# A nanobody against a Sphingomonadales toxin

The target, a toxin from Sphingomonadales: MSGYELSPAAERDLEDIWDYTFETWSREQANSYIGDLIAMFGRIADSPLLGVDVSYLRDGYRKQRCGAHLIFYKIAATHVAIIRILHARRDVEAVL

The starting nanobody binder, numbered sequentially: QVQLVETGGGLVQAGGSLRLSCAASGNGFIFYIFGWFRQAPGKQRELVAAISVLGGTNYADSVKGRFTISRDNTKGSVYLQMNSLKPEDTAVYYCAARRLSRLGEDFAYWGRGTQVTVSS

A model of the two together, with the target as the first chain:
């Protein structure tokens, strides 16, 4: 497995995270933090079992922490699907 | 979905400079990878420069050192600064975008293009 793609919801999550980080700190910090998230997408694609199995929340879901966020994903036949990127302190059952 | 509109083309003498702008409208600017392509009459469209989500850049050998791609994530714009222009740079220049992924997807969103003509 060496590829990934983002769901429409994950794309919106990523944009919201950039906007928040930019408004709160700086463009440099927003770019750096988004870079960390994108690098983790690559790591997940290279090693899809890296994240913790959370099928009890949604069948087939796994999660991986990156900074203050949890990356939720599924393993598809030829790639990893990044489904959501949610703040770690959020009630994820309510928003998944 | 992103819509792309190029501006800044025109006629310029060899050795001159132009700056192309690409206004991107629609949600999610920061999750697109952008490229500038060009197509001269009778030739295949070629990638000139690309810029990743984080600002990493890549250039065709024919333009290295003369062209600079940049992006402004706040304004939602992509630029191509073209210096030391040569007649062989004459082409229609297209702004293009593709979604962030590692699936080898081609650029899917394209502007209408802007003409650059470099006279000797």

All structures and outcomes here are computed predictions, untested by experiment.

## The CDR1 and CDR2 loops

Round 1 gave the binder tyrosine in place of Gly28 and glycine in place of Ser52, a pair predicted to be strongly beneficial. Gly28 had made a backbone hydrogen bond to target Glu15; Tyr28 lay against Glu15, Trp18 and Asp19 and hydrogen-bonded to Asp19. Position 52 made no lasting contact either way. The pose shifted: binder Ile30 moved from target Trp18 to Ile34, Leu54 reached target Ile38 and Ala39, and Arg99 left target Glu11. The ring plausibly helped, although neither mutation was tried alone. This became the running best.

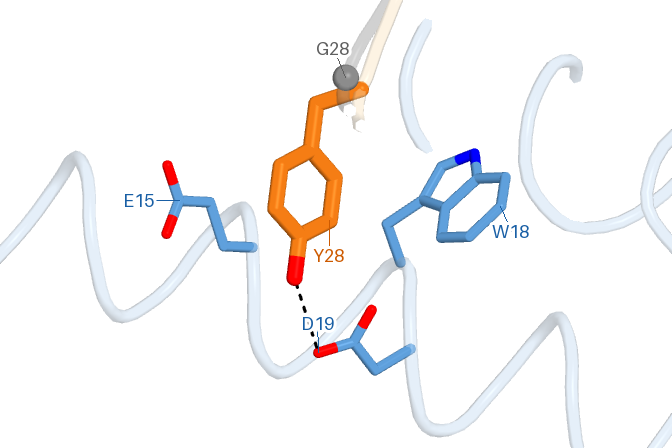
Tyrosine in place of Gly28 beside target Glu15, Trp18 and Asp19, with the old binder laid onto the new pose (old residue gray, new orange, target blue). Throughout, dashed lines are the polar contacts of just the one model drawn; some don't hold up in repeat predictions, and the text doesn't count them.

In round 2, aspartate in place of Tyr28 with isoleucine in place of Leu54 was predicted to be strongly deleterious. Leu54 had rested against target Gly35, Ile38 and Ala39, but the variant could not be placed reliably, leaving its contacts unknown.

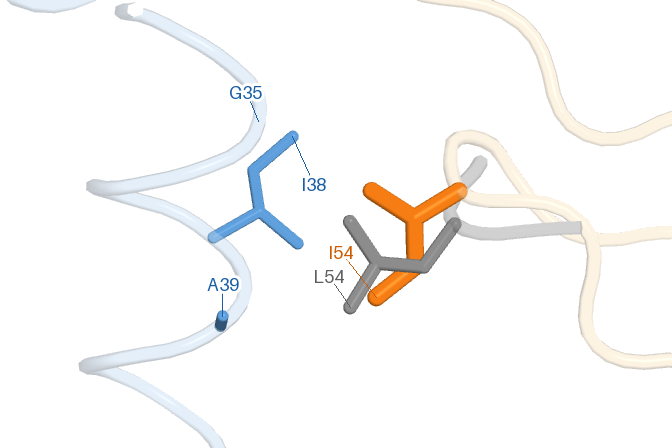
Isoleucine in place of Leu54, with target Gly35, Ile38 and Ala39.

Round 3 tried aspartate in place of Tyr28 alone. It too was predicted to be strongly deleterious, again without a dependable pose. Losing the ring and bringing negative charge toward target Glu15 and Asp19 probably both hurt. This mutation could account for round 2, leaving Ile54 unjudged.

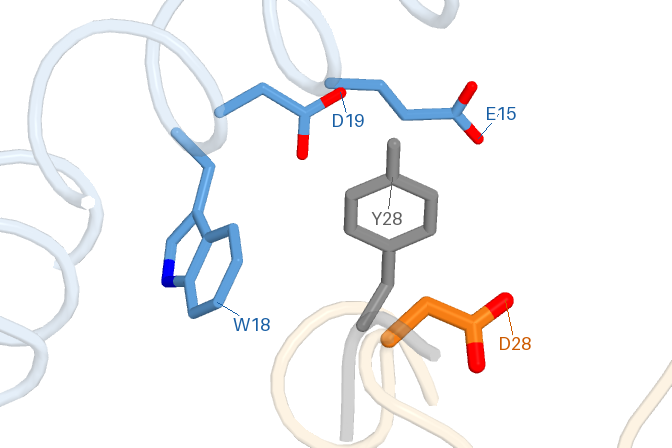
Aspartate in place of Tyr28, with target Glu15, Trp18 and Asp19.

## Around the target's Leu14 and Trp18

Valine in place of Phe31 and glutamate in place of Arg99, in round 4, were together predicted to be strongly deleterious. Phe31 had touched target Leu14, Glu15, Trp18 and Ile34, while Arg99 had formed a salt bridge with Glu15. No trustworthy pose emerged. Charge reversal could have turned attraction into repulsion, though the smaller valine may also have mattered.

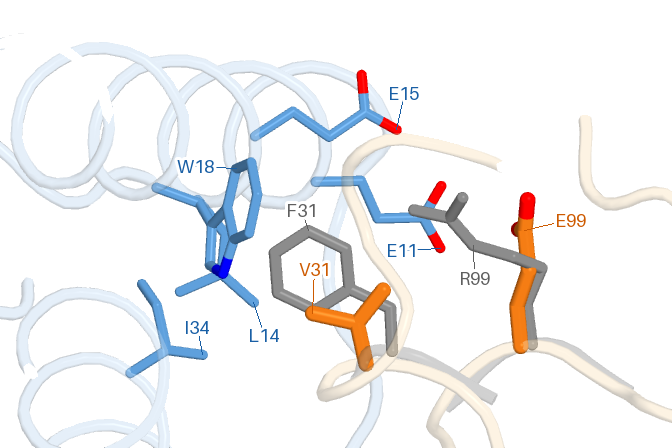
Valine in place of Phe31 and glutamate in place of Arg99, with target Glu11, Leu14, Glu15, Trp18 and Ile34.

Round 5 introduced leucine in place of Phe31 and isoleucine in place of Leu100, which was predicted to be beneficial. Leu31 retained only target Leu14, and Ile100 met target Leu6 and Ile38 as its predecessor had. Both remained hydrophobic residues on hydrophobic surfaces, but the contacts did not explain the gain. Both entered the running best.

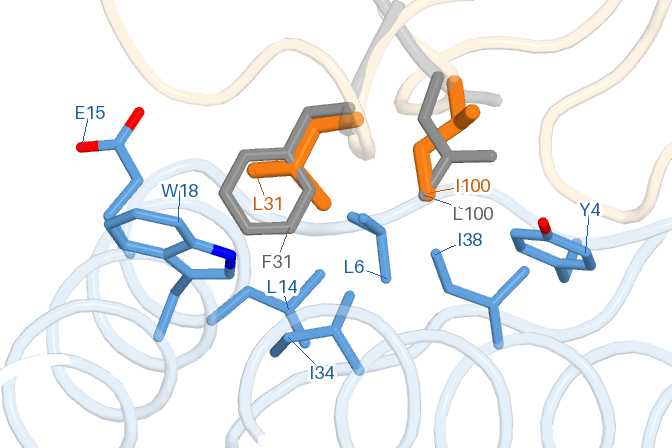
Leucine in place of Phe31 and isoleucine in place of Leu100, with target Leu6, Leu14, Trp18, Ile34 and Ile38.

For round 6, asparagine in place of Tyr28 with threonine in place of Ile30 was predicted to be strongly deleterious. Ile30 had leaned on target Asn31 and Ile34; the variant's placement was too uncertain to interpret. Both replacements were smaller and more polar, so lost hydrophobic contact was a plausible cause.

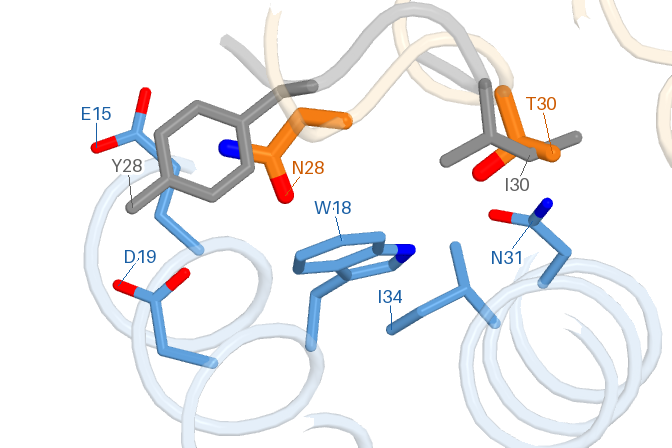
Asparagine in place of Tyr28 and threonine in place of Ile30, with target Glu15, Trp18, Asp19, Asn31 and Ile34.

## CDR3 and the target's N-terminal strand

Round 7 combined histidine in place of Tyr28 with phenylalanine in place of Leu103 and was predicted to be deleterious. His28 preserved the contacts with target Glu15 and Trp18 and the hydrogen bond to Asp19, but covered Asp19 less. Leu103 had nestled against target Gly3, Tyr4, Glu5 and His79, with a backbone hydrogen bond to Glu5; Phe103 kept only Gly3.

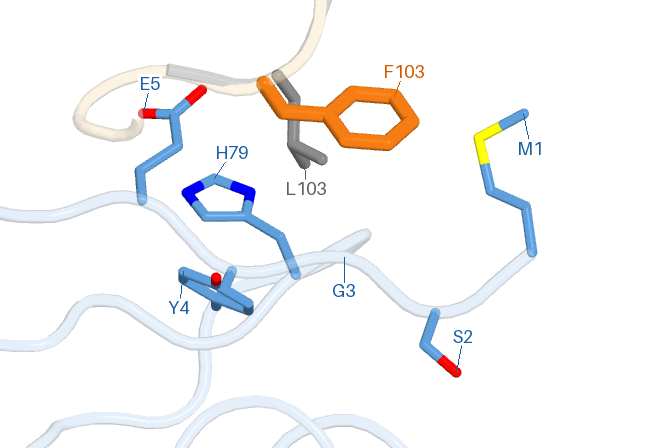
Phenylalanine in place of Leu103, with target Gly3, Tyr4, Glu5 and His79.

Methionine in place of Ile30, again with phenylalanine in place of Leu103, was predicted to be deleterious in round 8. Met30 maintained the contacts with target Asn31 and Ile34, whereas Phe103 only grazed the target's N-terminal residues. As in round 7, binder Ser101 lost side-on contact with target Leu6. The repetition suggested that the rigid ring fitted poorly, although it was never tried alone.

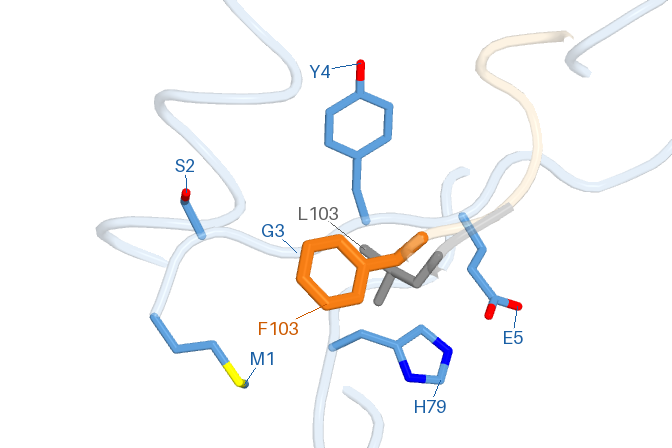
Phenylalanine in place of Leu103, with target Ser2, Gly3, Tyr4, Glu5 and His79.

In round 9, serine in place of Ile100 and aspartate in place of Ser101 were predicted to be strongly deleterious. Small, polar Ser100 lost target Leu6 and Ile38. Ser101 had hydrogen-bonded to target Glu11 and the Leu6 backbone; Asp101 stayed against both residues but lost those bonds and brought like charge near Glu11. A new salt bridge from binder Arg102 to Glu11 apparently could not compensate.

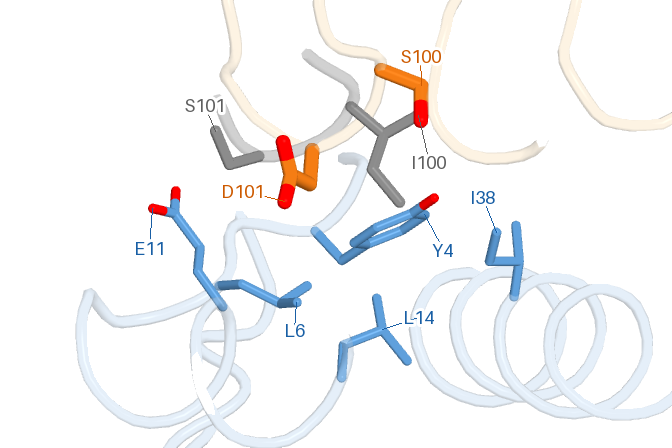
Serine in place of Ile100 and aspartate in place of Ser101, with target Leu6, Glu11 and Ile38.

## The target's helices, from Glu11 to Ala39

Round 10 brought histidine in place of Leu54 and asparagine in place of Arg99, a combination predicted to be strongly deleterious. His54 kept target Ile38 but left Gly35 and Ala39, hydrogen-bonding to Tyr4 instead. Asn99 traded the salt bridge with target Glu15 for a hydrogen bond to Glu11. The new polar bonds seemed poor substitutes for the hydrophobic fit and charge pairing.

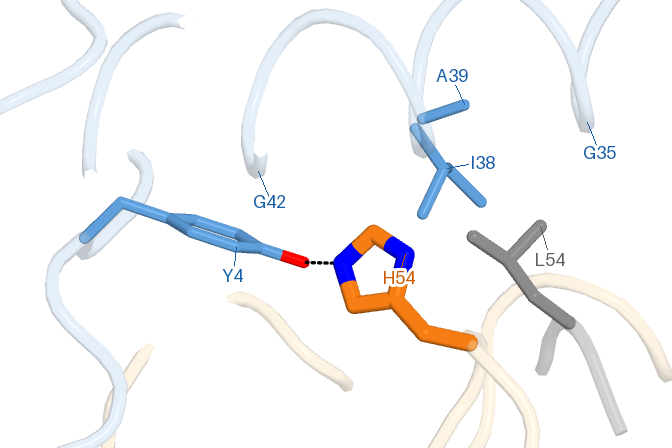
Histidine in place of Leu54, with target Tyr4, Gly35, Ile38 and Ala39.

Isoleucine in place of Arg99, the sole mutation of round 11, was predicted to be strongly deleterious. The salt bridge to target Glu15 vanished, and Ile99 merely brushed Glu11. This acidic patch appeared to favor a long, positively charged partner.

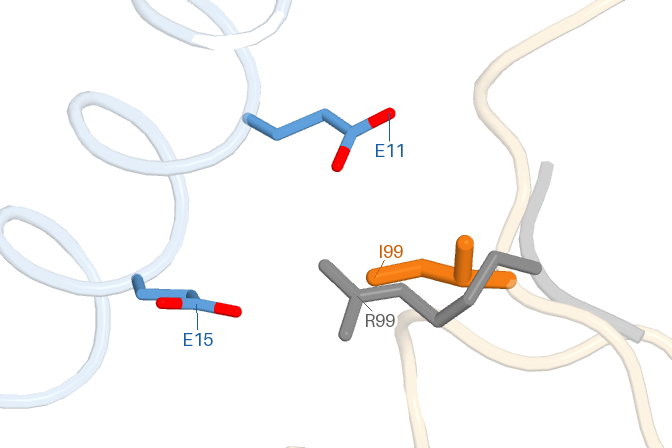
Isoleucine in place of Arg99, with target Glu11 and Glu15.

Round 12 paired histidine in place of Tyr28 with tryptophan in place of Leu31, and was predicted to be strongly deleterious. His28 behaved as in round 7. Trp31 reached beyond target Leu14 to Glu15, Trp18 and Ile34, but binder Ile100 and Ser101 stopped resting against target Leu6. The bulky ring may have gained local contact at CDR3's expense, though histidine could have shared the cost.

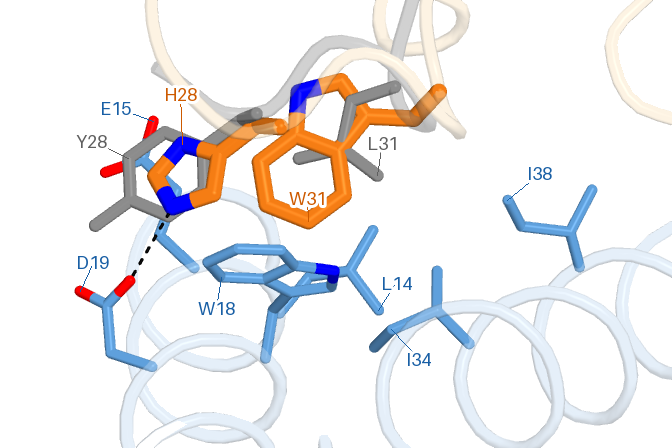
Tryptophan in place of Leu31 and histidine in place of Tyr28, with target Leu14, Glu15, Trp18, Asp19 and Ile34.

Asparagine in place of Tyr28 with lysine in place of Arg99 was predicted to be strongly deleterious in round 13. Asn28 touched only target Trp18, while Lys99 formed salt bridges with target Glu11 and Glu15. Because the positive charge survived, the missing ring was the likelier cause, but lysine was not judged separately.

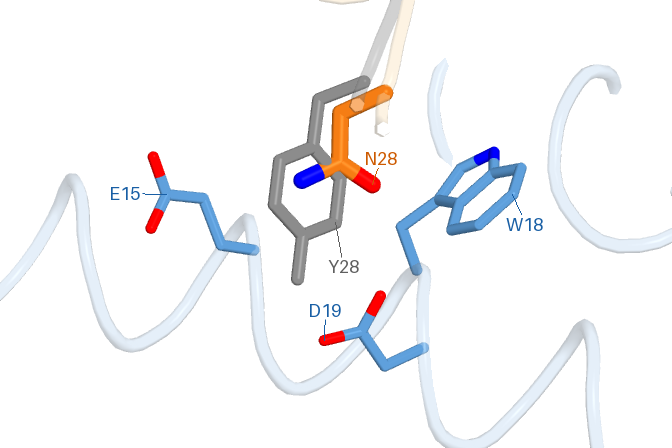
Asparagine in place of Tyr28, with target Glu15, Trp18 and Asp19.

In round 14, tryptophan in place of Leu54 was predicted to be strongly deleterious. Trp54 stayed against target Gly35 and Ala39 and hydrogen-bonded to the Gly35 backbone, but lost Ile38; binder Leu103 also lost target Tyr4. The large ring probably sat poorly on this stretch of helix.

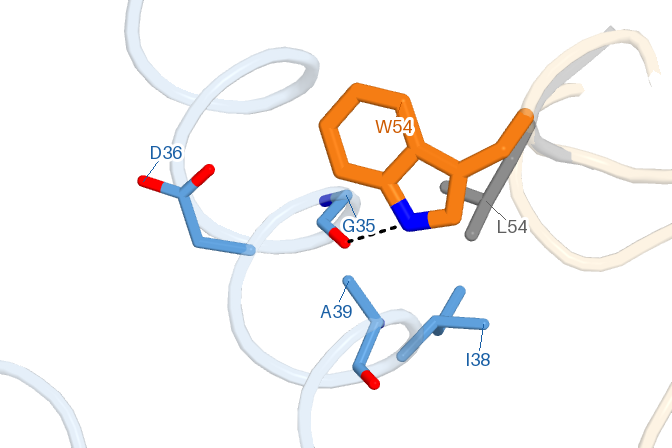
Tryptophan in place of Leu54, with target Gly35, Asp36, Ile38 and Ala39.

## CDR3 beside the target's Leu6 and Tyr4

Round 15 put glycine in place of Ser101, which was predicted to be beneficial. Gly101 kept the backbone hydrogen bond with target Leu6 but gave up serine's other contacts with Leu6 and Glu11, while binder Arg102 gained a salt bridge to Glu11. Removing the side chain may have allowed that pairing without round 9's like charge or lost backbone bond. Gly101 joined the running best.

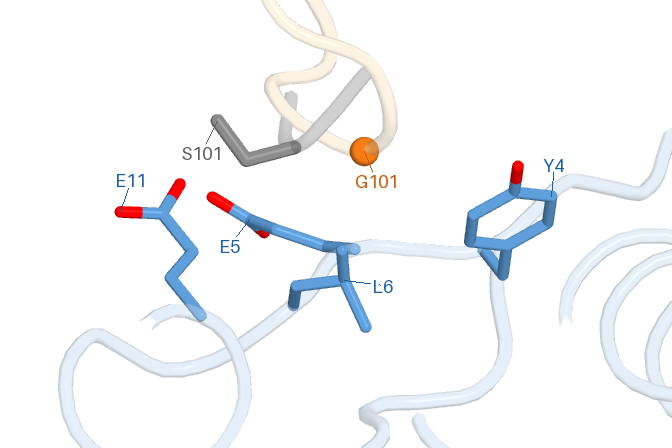
Glycine in place of Ser101, with target Tyr4, Glu5, Leu6 and Glu11.

In round 16, isoleucine in place of both Arg99 and Leu103 was predicted to be deleterious. Ile103 preserved leucine's contacts with target Tyr4, Glu5 and His79, while Ile99 again forfeited the Glu15 salt bridge and scarcely reached Glu11. Given round 11, position 99 was the likelier cause.

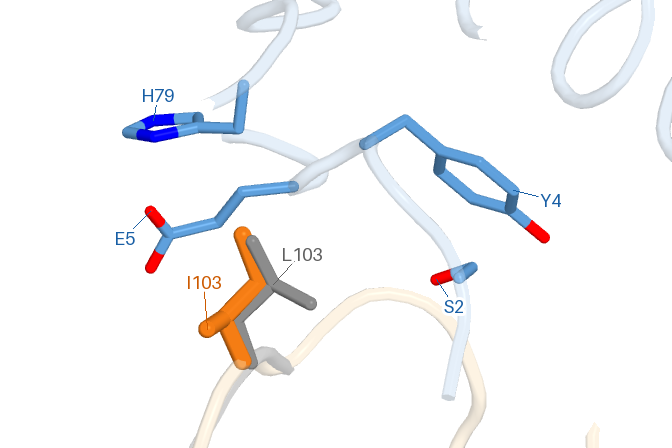
Isoleucine in place of Leu103, with target Ser2, Tyr4, Glu5 and His79.

## The whole interface

The best design came from round 15 and carried Tyr28, Leu31, Gly52, Ile100 and Gly101. It was predicted to be far better than the start, with a confidently modelled interface.

Its sequence: QVQLVETGGGLVQAGGSLRLSCAASGNYFILYIFGWFRQAPGKQRELVAAIGVLGGTNYADSVKGRFTISRDNTKGSVYLQMNSLKPEDTAVYYCAARRIGRLGEDFAYWGRGTQVTVSS

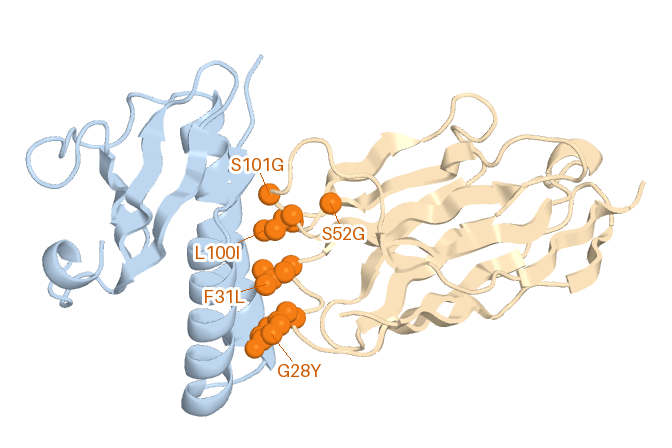
The final complex, with the target pale blue, the binder pale orange and side chains that differ from the start as orange spheres.

The predictions favored tyrosine at binder position 28, covering target Glu15, Trp18 and Asp19 and hydrogen-bonding to Asp19. They favored arginines at 99 and 102, paired with target Glu15 and Glu11, and glycine at 101, its backbone bonded to target Leu6.

Medium-sized aliphatic side chains supplied much of the rest: Ile30 against target Asn31 and Ile34, Leu31 against Leu14, Val53 against Ile38, Leu54 against Gly35 and Ala39, Ile100 against Leu6 and Ile38, and Leu103 against Tyr4, Glu5 and His79.

The predictions disfavored removing the charge at 99, placing aspartate at 28 and placing tryptophan at 54. Less certainly, since these mutations came only in pairs, they argued against acidic residues at 99 or 101, bulky rings at 31 or 103, and small polar residues at 28, 30 or 100.